The target is a DUF5615 domain-containing protein.

Target sequence: MHLLIDAQLPPALCGWFAERGLIATHVSTELGGQTPDAIIAAHVERHGMILVTKDDDFLLRHPPVKSRLLWFRCGNISNRGLRIWLDVRWPMIAERLDQGDRVIEAR

Starting nanobody, numbered sequentially along the chain: QLQLVETGGGLVKPGGSLRLSCVVSGLLIDLFNYAWVRQAPGKELEWVSTIKTYQGKIYYEDSVRGRFTISTDNAKNTLYLQMSSLKPEDTAVYYCARNYSSRPSALSDLDPWGQGTQVTVSS

This is the structural model for those sequences.
Amino acid sequence: MHLLIDAQLPPALCGWFAERGLIATHVSTELGGQTPDAIIAAHVERHGMILVTKDDDFLLRHPPVKSRLLWFRCGNISNRGLRIWLDVRWPMIAERLDQGDRVIEAR
Amino acid sequence: QLQLVETGGGLVKPGGSLRLSCVVSGLLIDLFNYAWVRQAPGKELEWVSTIKTYQGKIYYEDSVRGRFTISTDNAKNTLYLQMSSLKPEDTAVYYCARNYSSRPSALSDLDPWGQGTQVTVSS
């Protein structure tokens, strides 16, 4: 499985996922930092990727069909705060990734 | 926006049957998991049933197993609860809700909720 991290999230998350055995790339590196949401959505659908995002715009406007969505309900948060927030929630996220859930909402 | 609206409640005699509907709008029903929850007068919320739409797994609370059936119709974007062999103890407001986690019976994992529909089982 390949995760694509949305521009609103820090590129450092690629490393955080790599420490957990997952392949992750950031939109800024893979597509470019100003890539429109529609192009990002089409890219993840074509490659069967998991899009990682903070808000519901992708879910509402580009619901996954062949792709998956990992949705962080973390609000405005520092990069350090986000790491702590994710560390607490990782067991649940990992379980749902393994189950093949199309939309994973972490709260 | 995902919205859920329950219909189909009413007054029914013991032993009767009733089908509740939960129309899902805003998003495709098969993106998420769903639960039915009920609240009898003066009682706490009680989980009734869950369907995991992607995996096709179905779960029931013990007292309704064999009498209630949860299902979906993707073409109508609708969740159902078919209730049979109804008892006075089944009297409650019934809610449908989206389950956003992997835990089938955790009430804290439900958001959003419908407004509820009243089911009354009485002579």

All structures and binding outcomes here are computed predictions, not measurements.

Trial 1 makes the swaps F32T+Y54L in the starting nanobody, our first reference, and predicted affinity falls. In the reference, binder F32 in CDR1 rests against target L59 and V103, while binder Y54 in CDR2 lies on target G100. The variant has no reliably placed complex. Removing aromatic rings plausibly costs nonpolar packing, but neither swap can be blamed alone.

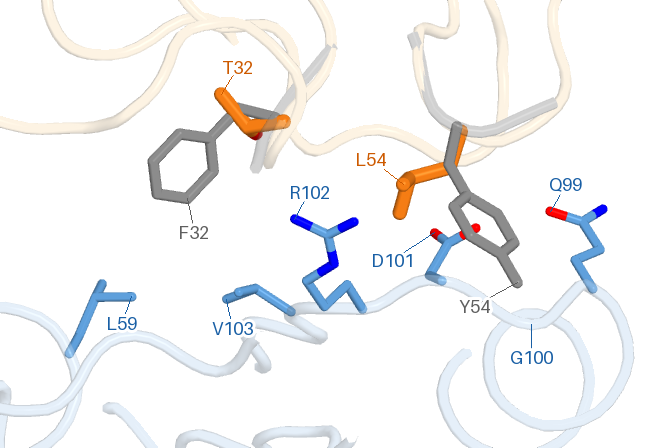
F32T+Y54L laid onto the reference pose, with old side chains gray, new ones orange, and target residues, including L59, G100 and V103, blue. The close-ups each come from a single predicted structure, whose polar contacts are dashed; the text goes by what most predictions agree on, which may be fewer bonds.

Trial 2, L31F+S101Y, lowers predicted affinity. Binder L31 sits against target P64, and binder S101 in CDR3 only grazes target R96. Both swaps add bulk, so crowding is possible, though the variant's binding position is too uncertain to confirm it.

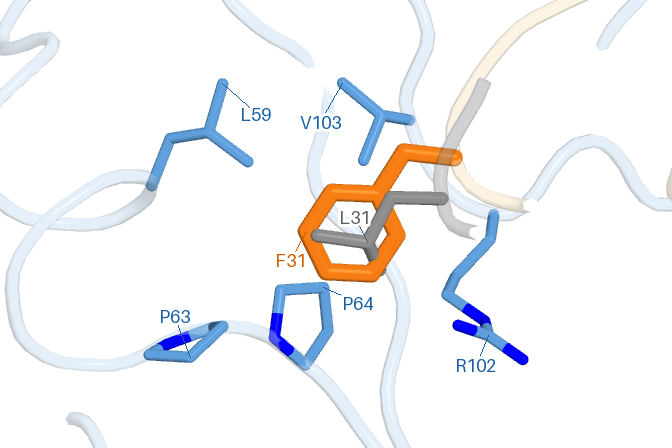
L31F beside target L59, P63, P64, R102 and V103.

Trial 3 is L28P, in CDR1, and predicted affinity rises sharply. The leucine has no lasting contact with the target, and the proline merely brushes target P63. The gains lie elsewhere: binder L27 now packs against P63, and binder Y54 and Q55 against target Q99. Proline restricts the backbone, so it may hold the loop in a shape that seats the nanobody better. This variant becomes the reference.

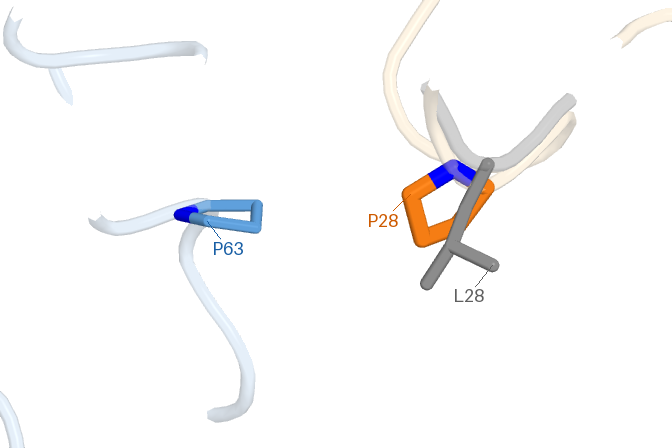
L28P beside target P63.

In trial 4, L31Y+F32I, predicted affinity falls steeply. Binder L31 nestles among target P64, R102 and V103, and binder F32 covers the adjoining target L59 and V103. No dependable pose emerges for the variant. This largely nonpolar patch may be selective about shape, though the two swaps' effects cannot be separated.

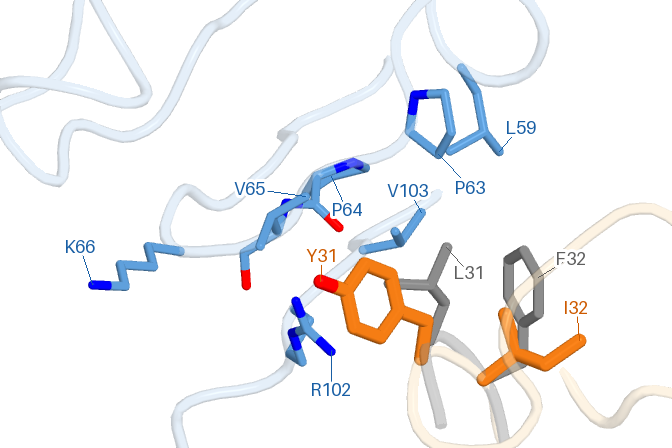
L31Y+F32I laid onto the reference pose, near target L59, P64, R102 and V103.

Trial 5 tests Y54Q+Y100E and brings a large fall in predicted affinity. Binder Y54 lies across target Q99, G100 and R102, whereas glutamine contacts D101 and R102 and hydrogen-bonds to the latter. In CDR3, binder E100 keeps the backbone hydrogen bond to target R96 and adds a salt bridge to it. However, it gives up tyrosine's packing against target E105 and R107 and places a negative charge near E105. Repulsion and lost packing may outweigh the new polar bonds.

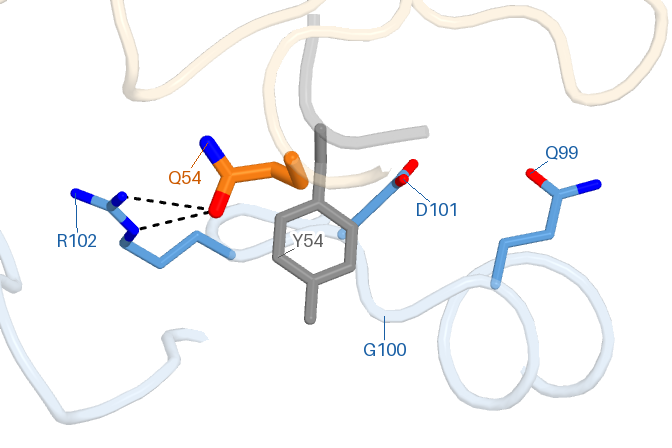
Y54Q with target Q99, G100, D101 and R102.

With L27V+S102W in trial 6, predicted affinity drops sharply. Binder L27 spans target L59, L60 and P63, but the shorter valine scarcely reaches L59. Binder W102 keeps serine's contact with target R96 and extends to M92. Lost hydrophobic contact at position 27 is a reasonable explanation, although the bulky tryptophan could also contribute.

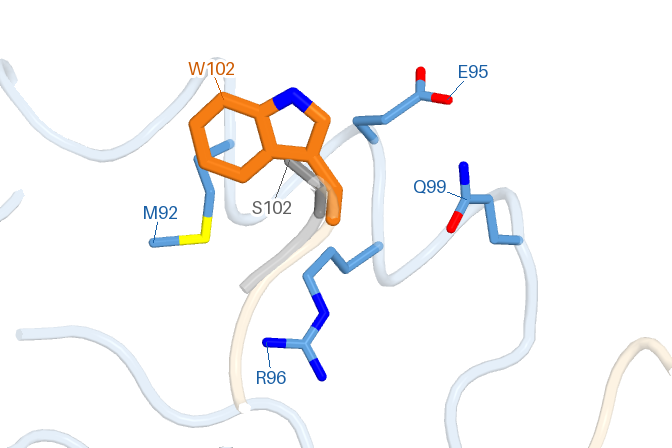
S102W with target M92, E95, R96 and Q99.

Trial 7, N33Y, leaves predicted affinity about the same. Binder N33 only skims target R96 and D101, while tyrosine hydrogen-bonds to D101. Meanwhile, binder Y54 shifts from target Q99 and G100 toward D101, and binder Q55 loses its bond to the Q99 backbone. Gains and losses appear to cancel, and the swap is not kept.

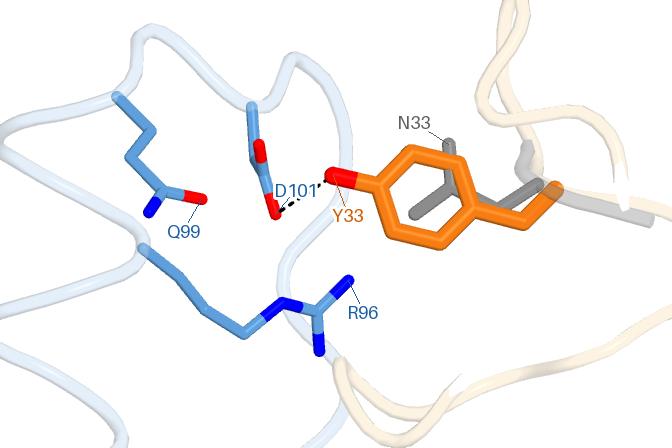
N33Y with target R96, Q99 and D101.

Trial 8 makes the single swap L31H, and predicted affinity falls a long way. Leucine fits against target P64, R102 and V103, whereas the histidine variant cannot be placed with confidence. Here position 31 alone is responsible. A flat, polar ring seems a poor substitute for an aliphatic side chain next to proline and valine.

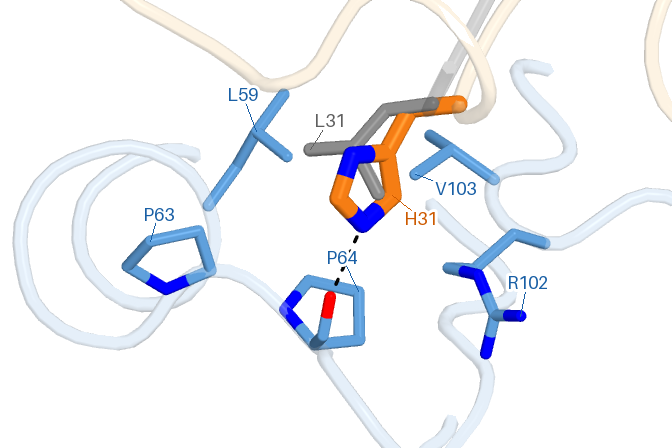
L31H among target L59, P63, P64, R102 and V103.

After Q55N+I58T in trial 9, predicted affinity is essentially unchanged. Binder Q55 hydrogen-bonds to target Q99 and D101, and asparagine, one methylene shorter, loses those contacts. Binder position 58 has no steady contact with either side chain. The glutamine's bonds may be worth little overall, perhaps because water can replace them. The reference stays.

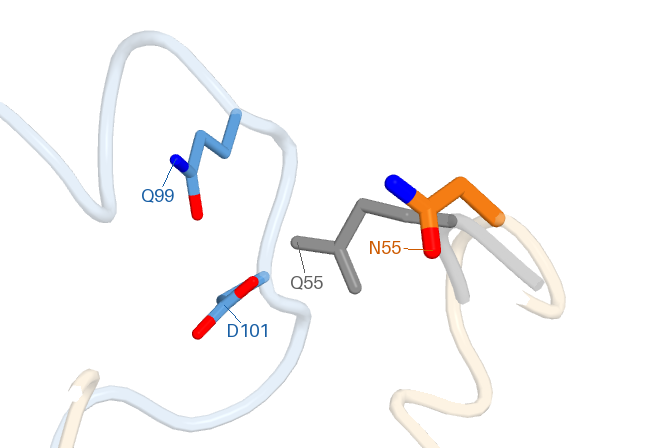
Q55N with target Q99 and D101.

Trial 10 introduces T53V+Y100H, and predicted affinity rises. Neither threonine nor valine at binder position 53 engages the target steadily. Binder H100 retains the backbone bond to target R96 and the packing against E105, but not that against R107. Elsewhere, binder N33 and K52 gain hydrogen bonds to target D101 and Q99 respectively, and binder S102 meets target E95, while binder Y54 and Q55 lose some packing. A small resettling of the loops may explain the rise, which cannot be assigned to either swap. Both enter the reference.

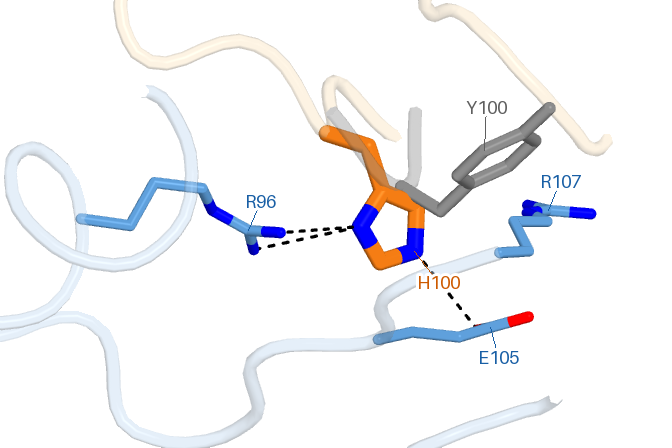
Y100H with target R96, E105 and R107.

Trial 11 is L31V, which sends predicted affinity sharply down. Valine still touches target P64, but contacts R102 in place of V103. Since valine is also nonpolar, hydrophobicity alone appears insufficient here. Leucine's length and shape probably matter too, which would fit the falls in the variants carrying phenylalanine, tyrosine and histidine.

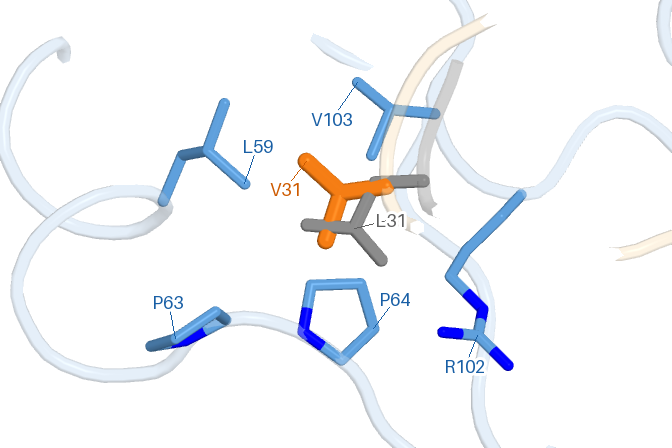
L31V among target L59, P63, P64, R102 and V103.

In trial 12, K52N+Y54V, predicted affinity falls heavily. Binder K52 makes a hydrogen bond to target Q99 and a salt bridge with D101, and asparagine makes neither. Binder V54 touches D101, where tyrosine lay against target R102. Binder N33 and Q55 also lose their bonds to D101. The polar network around this aspartate seems to unravel, although either swap could be the cause.

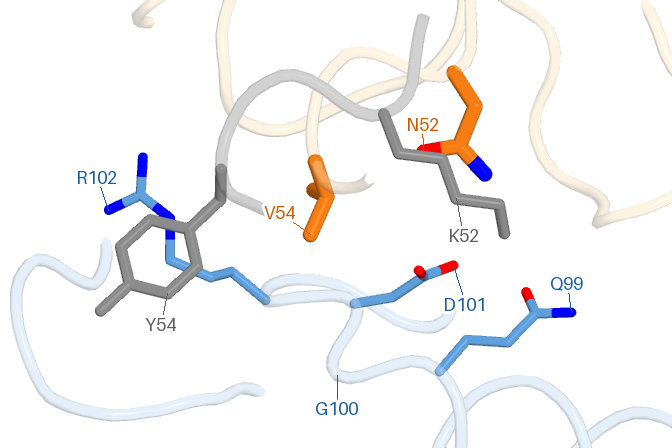
K52N+Y54V with target Q99, G100, D101 and R102.

Trial 13, Y54W+A106S, raises predicted affinity. Like tyrosine, binder W54 lies against target R102, and binder position 106 has no stable contact before or after. A broad indole ring generally suits arginine, offering both packing and cation–π attraction. Still, the unchanged contacts do not explain the rise or show which swap produces it. Both are carried forward.

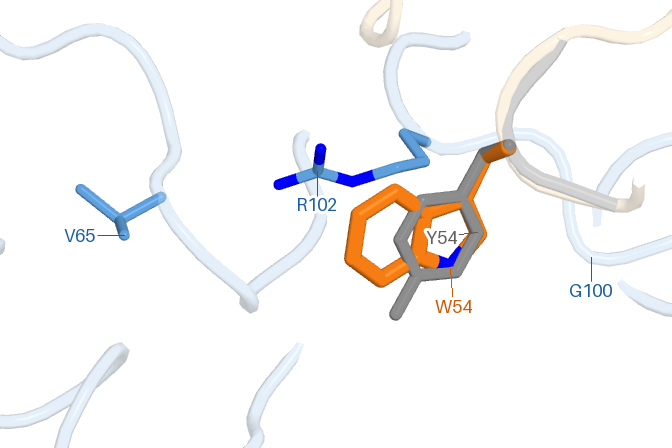
Y54W with target V65, G100 and R102.

Trial 14 tries D111N in CDR3, and the fall in predicted affinity is large. Binder D111 forms a salt bridge with target R107, which asparagine hardly touches. The two side chains are nearly the same size, so this is a fairly clean test of charge. It suggests that this ion pair is an important anchor.

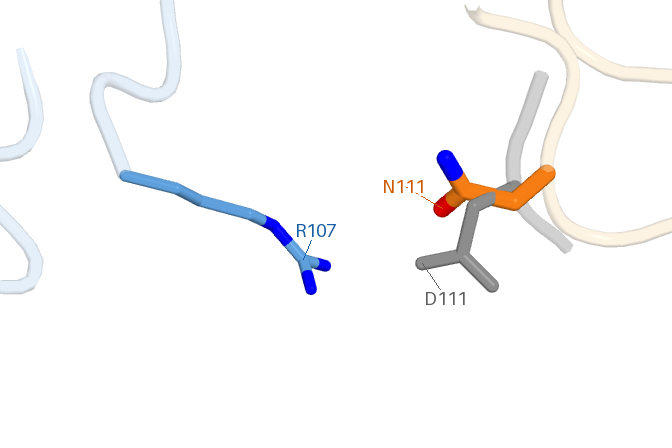
D111N beside target R107.

With H100I in trial 15, predicted affinity rises. The backbone bond to target R96 survives, as it does with every side chain tried here, and isoleucine adds packing against target R107. Binder D111 also packs against R107, binder F32 regains target L59, and binder K52 regains its salt bridge with target D101. Isoleucine may suit the nonpolar stem of R107, but tyrosine touched that residue too, so the overall fit probably matters more than the contact itself. I100 joins the reference.

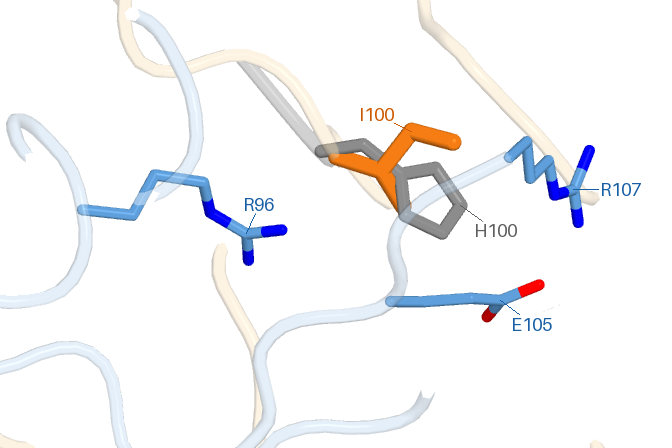
H100I with target R96, E105 and R107.

Trial 16 combines Q55S+D111N, and predicted affinity falls steeply. In the reference, binder Q55 bonds to target D101 and the Q99 backbone, while binder D111 packs and pairs with target R107. The variant yields no trustworthy pose. Because D111N alone is so costly, the lost charge could be enough to explain this, and the effect of Q55S remains unknown.

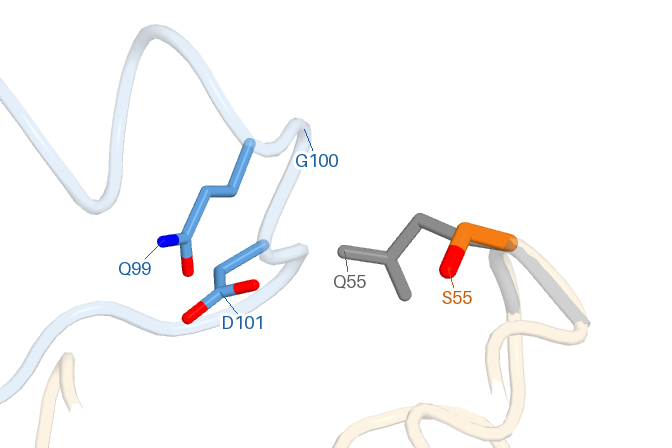
Q55S with target Q99, G100 and D101.

The best design of the series is that of trial 15. It carries L28P+T53V+Y54W+Y100I+A106S, has a confidently modelled interface, and stands far above the start in predicted affinity.

Final sequence: QLQLVETGGGLVKPGGSLRLSCVVSGLPIDLFNYAWVRQAPGKELEWVSTIKVWQGKIYYEDSVRGRFTISTDNAKNTLYLQMSSLKPEDTAVYYCARNISSRPSSLSDLDPWGQGTQVTVSS

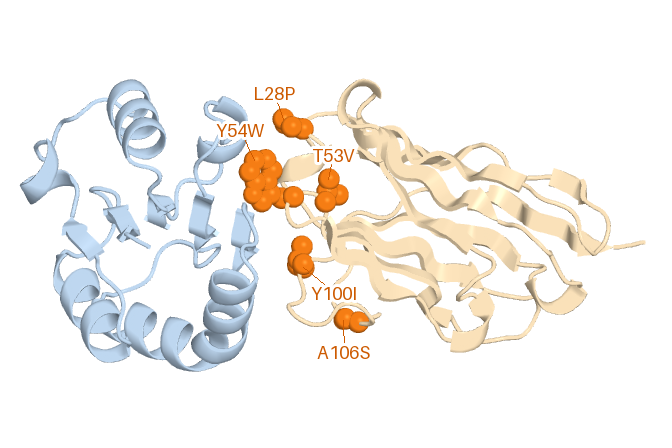
The whole final complex, with the target pale blue, the binder pale orange, and side chains that differ from the start as orange spheres.

Against this target, the predictions favor a closely fitted nonpolar CDR1. Binder L27, L31 and F32 cover target L59, L60, P63, P64 and V103, with the clearest evidence for leucine at 31. Proline is favored at 28, probably for loop shape.

Around the target's Q99 to R102 stretch, the favored design places K52, N33 and Q55 against target D101, and a large aromatic, W54, against target R102. Binder position 55 appears tolerant of asparagine. Binder D30 also pairs with R102, though its contribution is untested.

In CDR3, the predictions favor a negative charge at 111 and isoleucine at 100, both facing target R107, alongside the untested salt bridge from binder R98 to target E105. They argue most clearly against neutralizing D111 or replacing L31. With less certainty, because the swaps come in pairs, they also disfavor smaller side chains at binder positions 27, 32, 52 and 54, and an acidic residue at 100 beside target E105.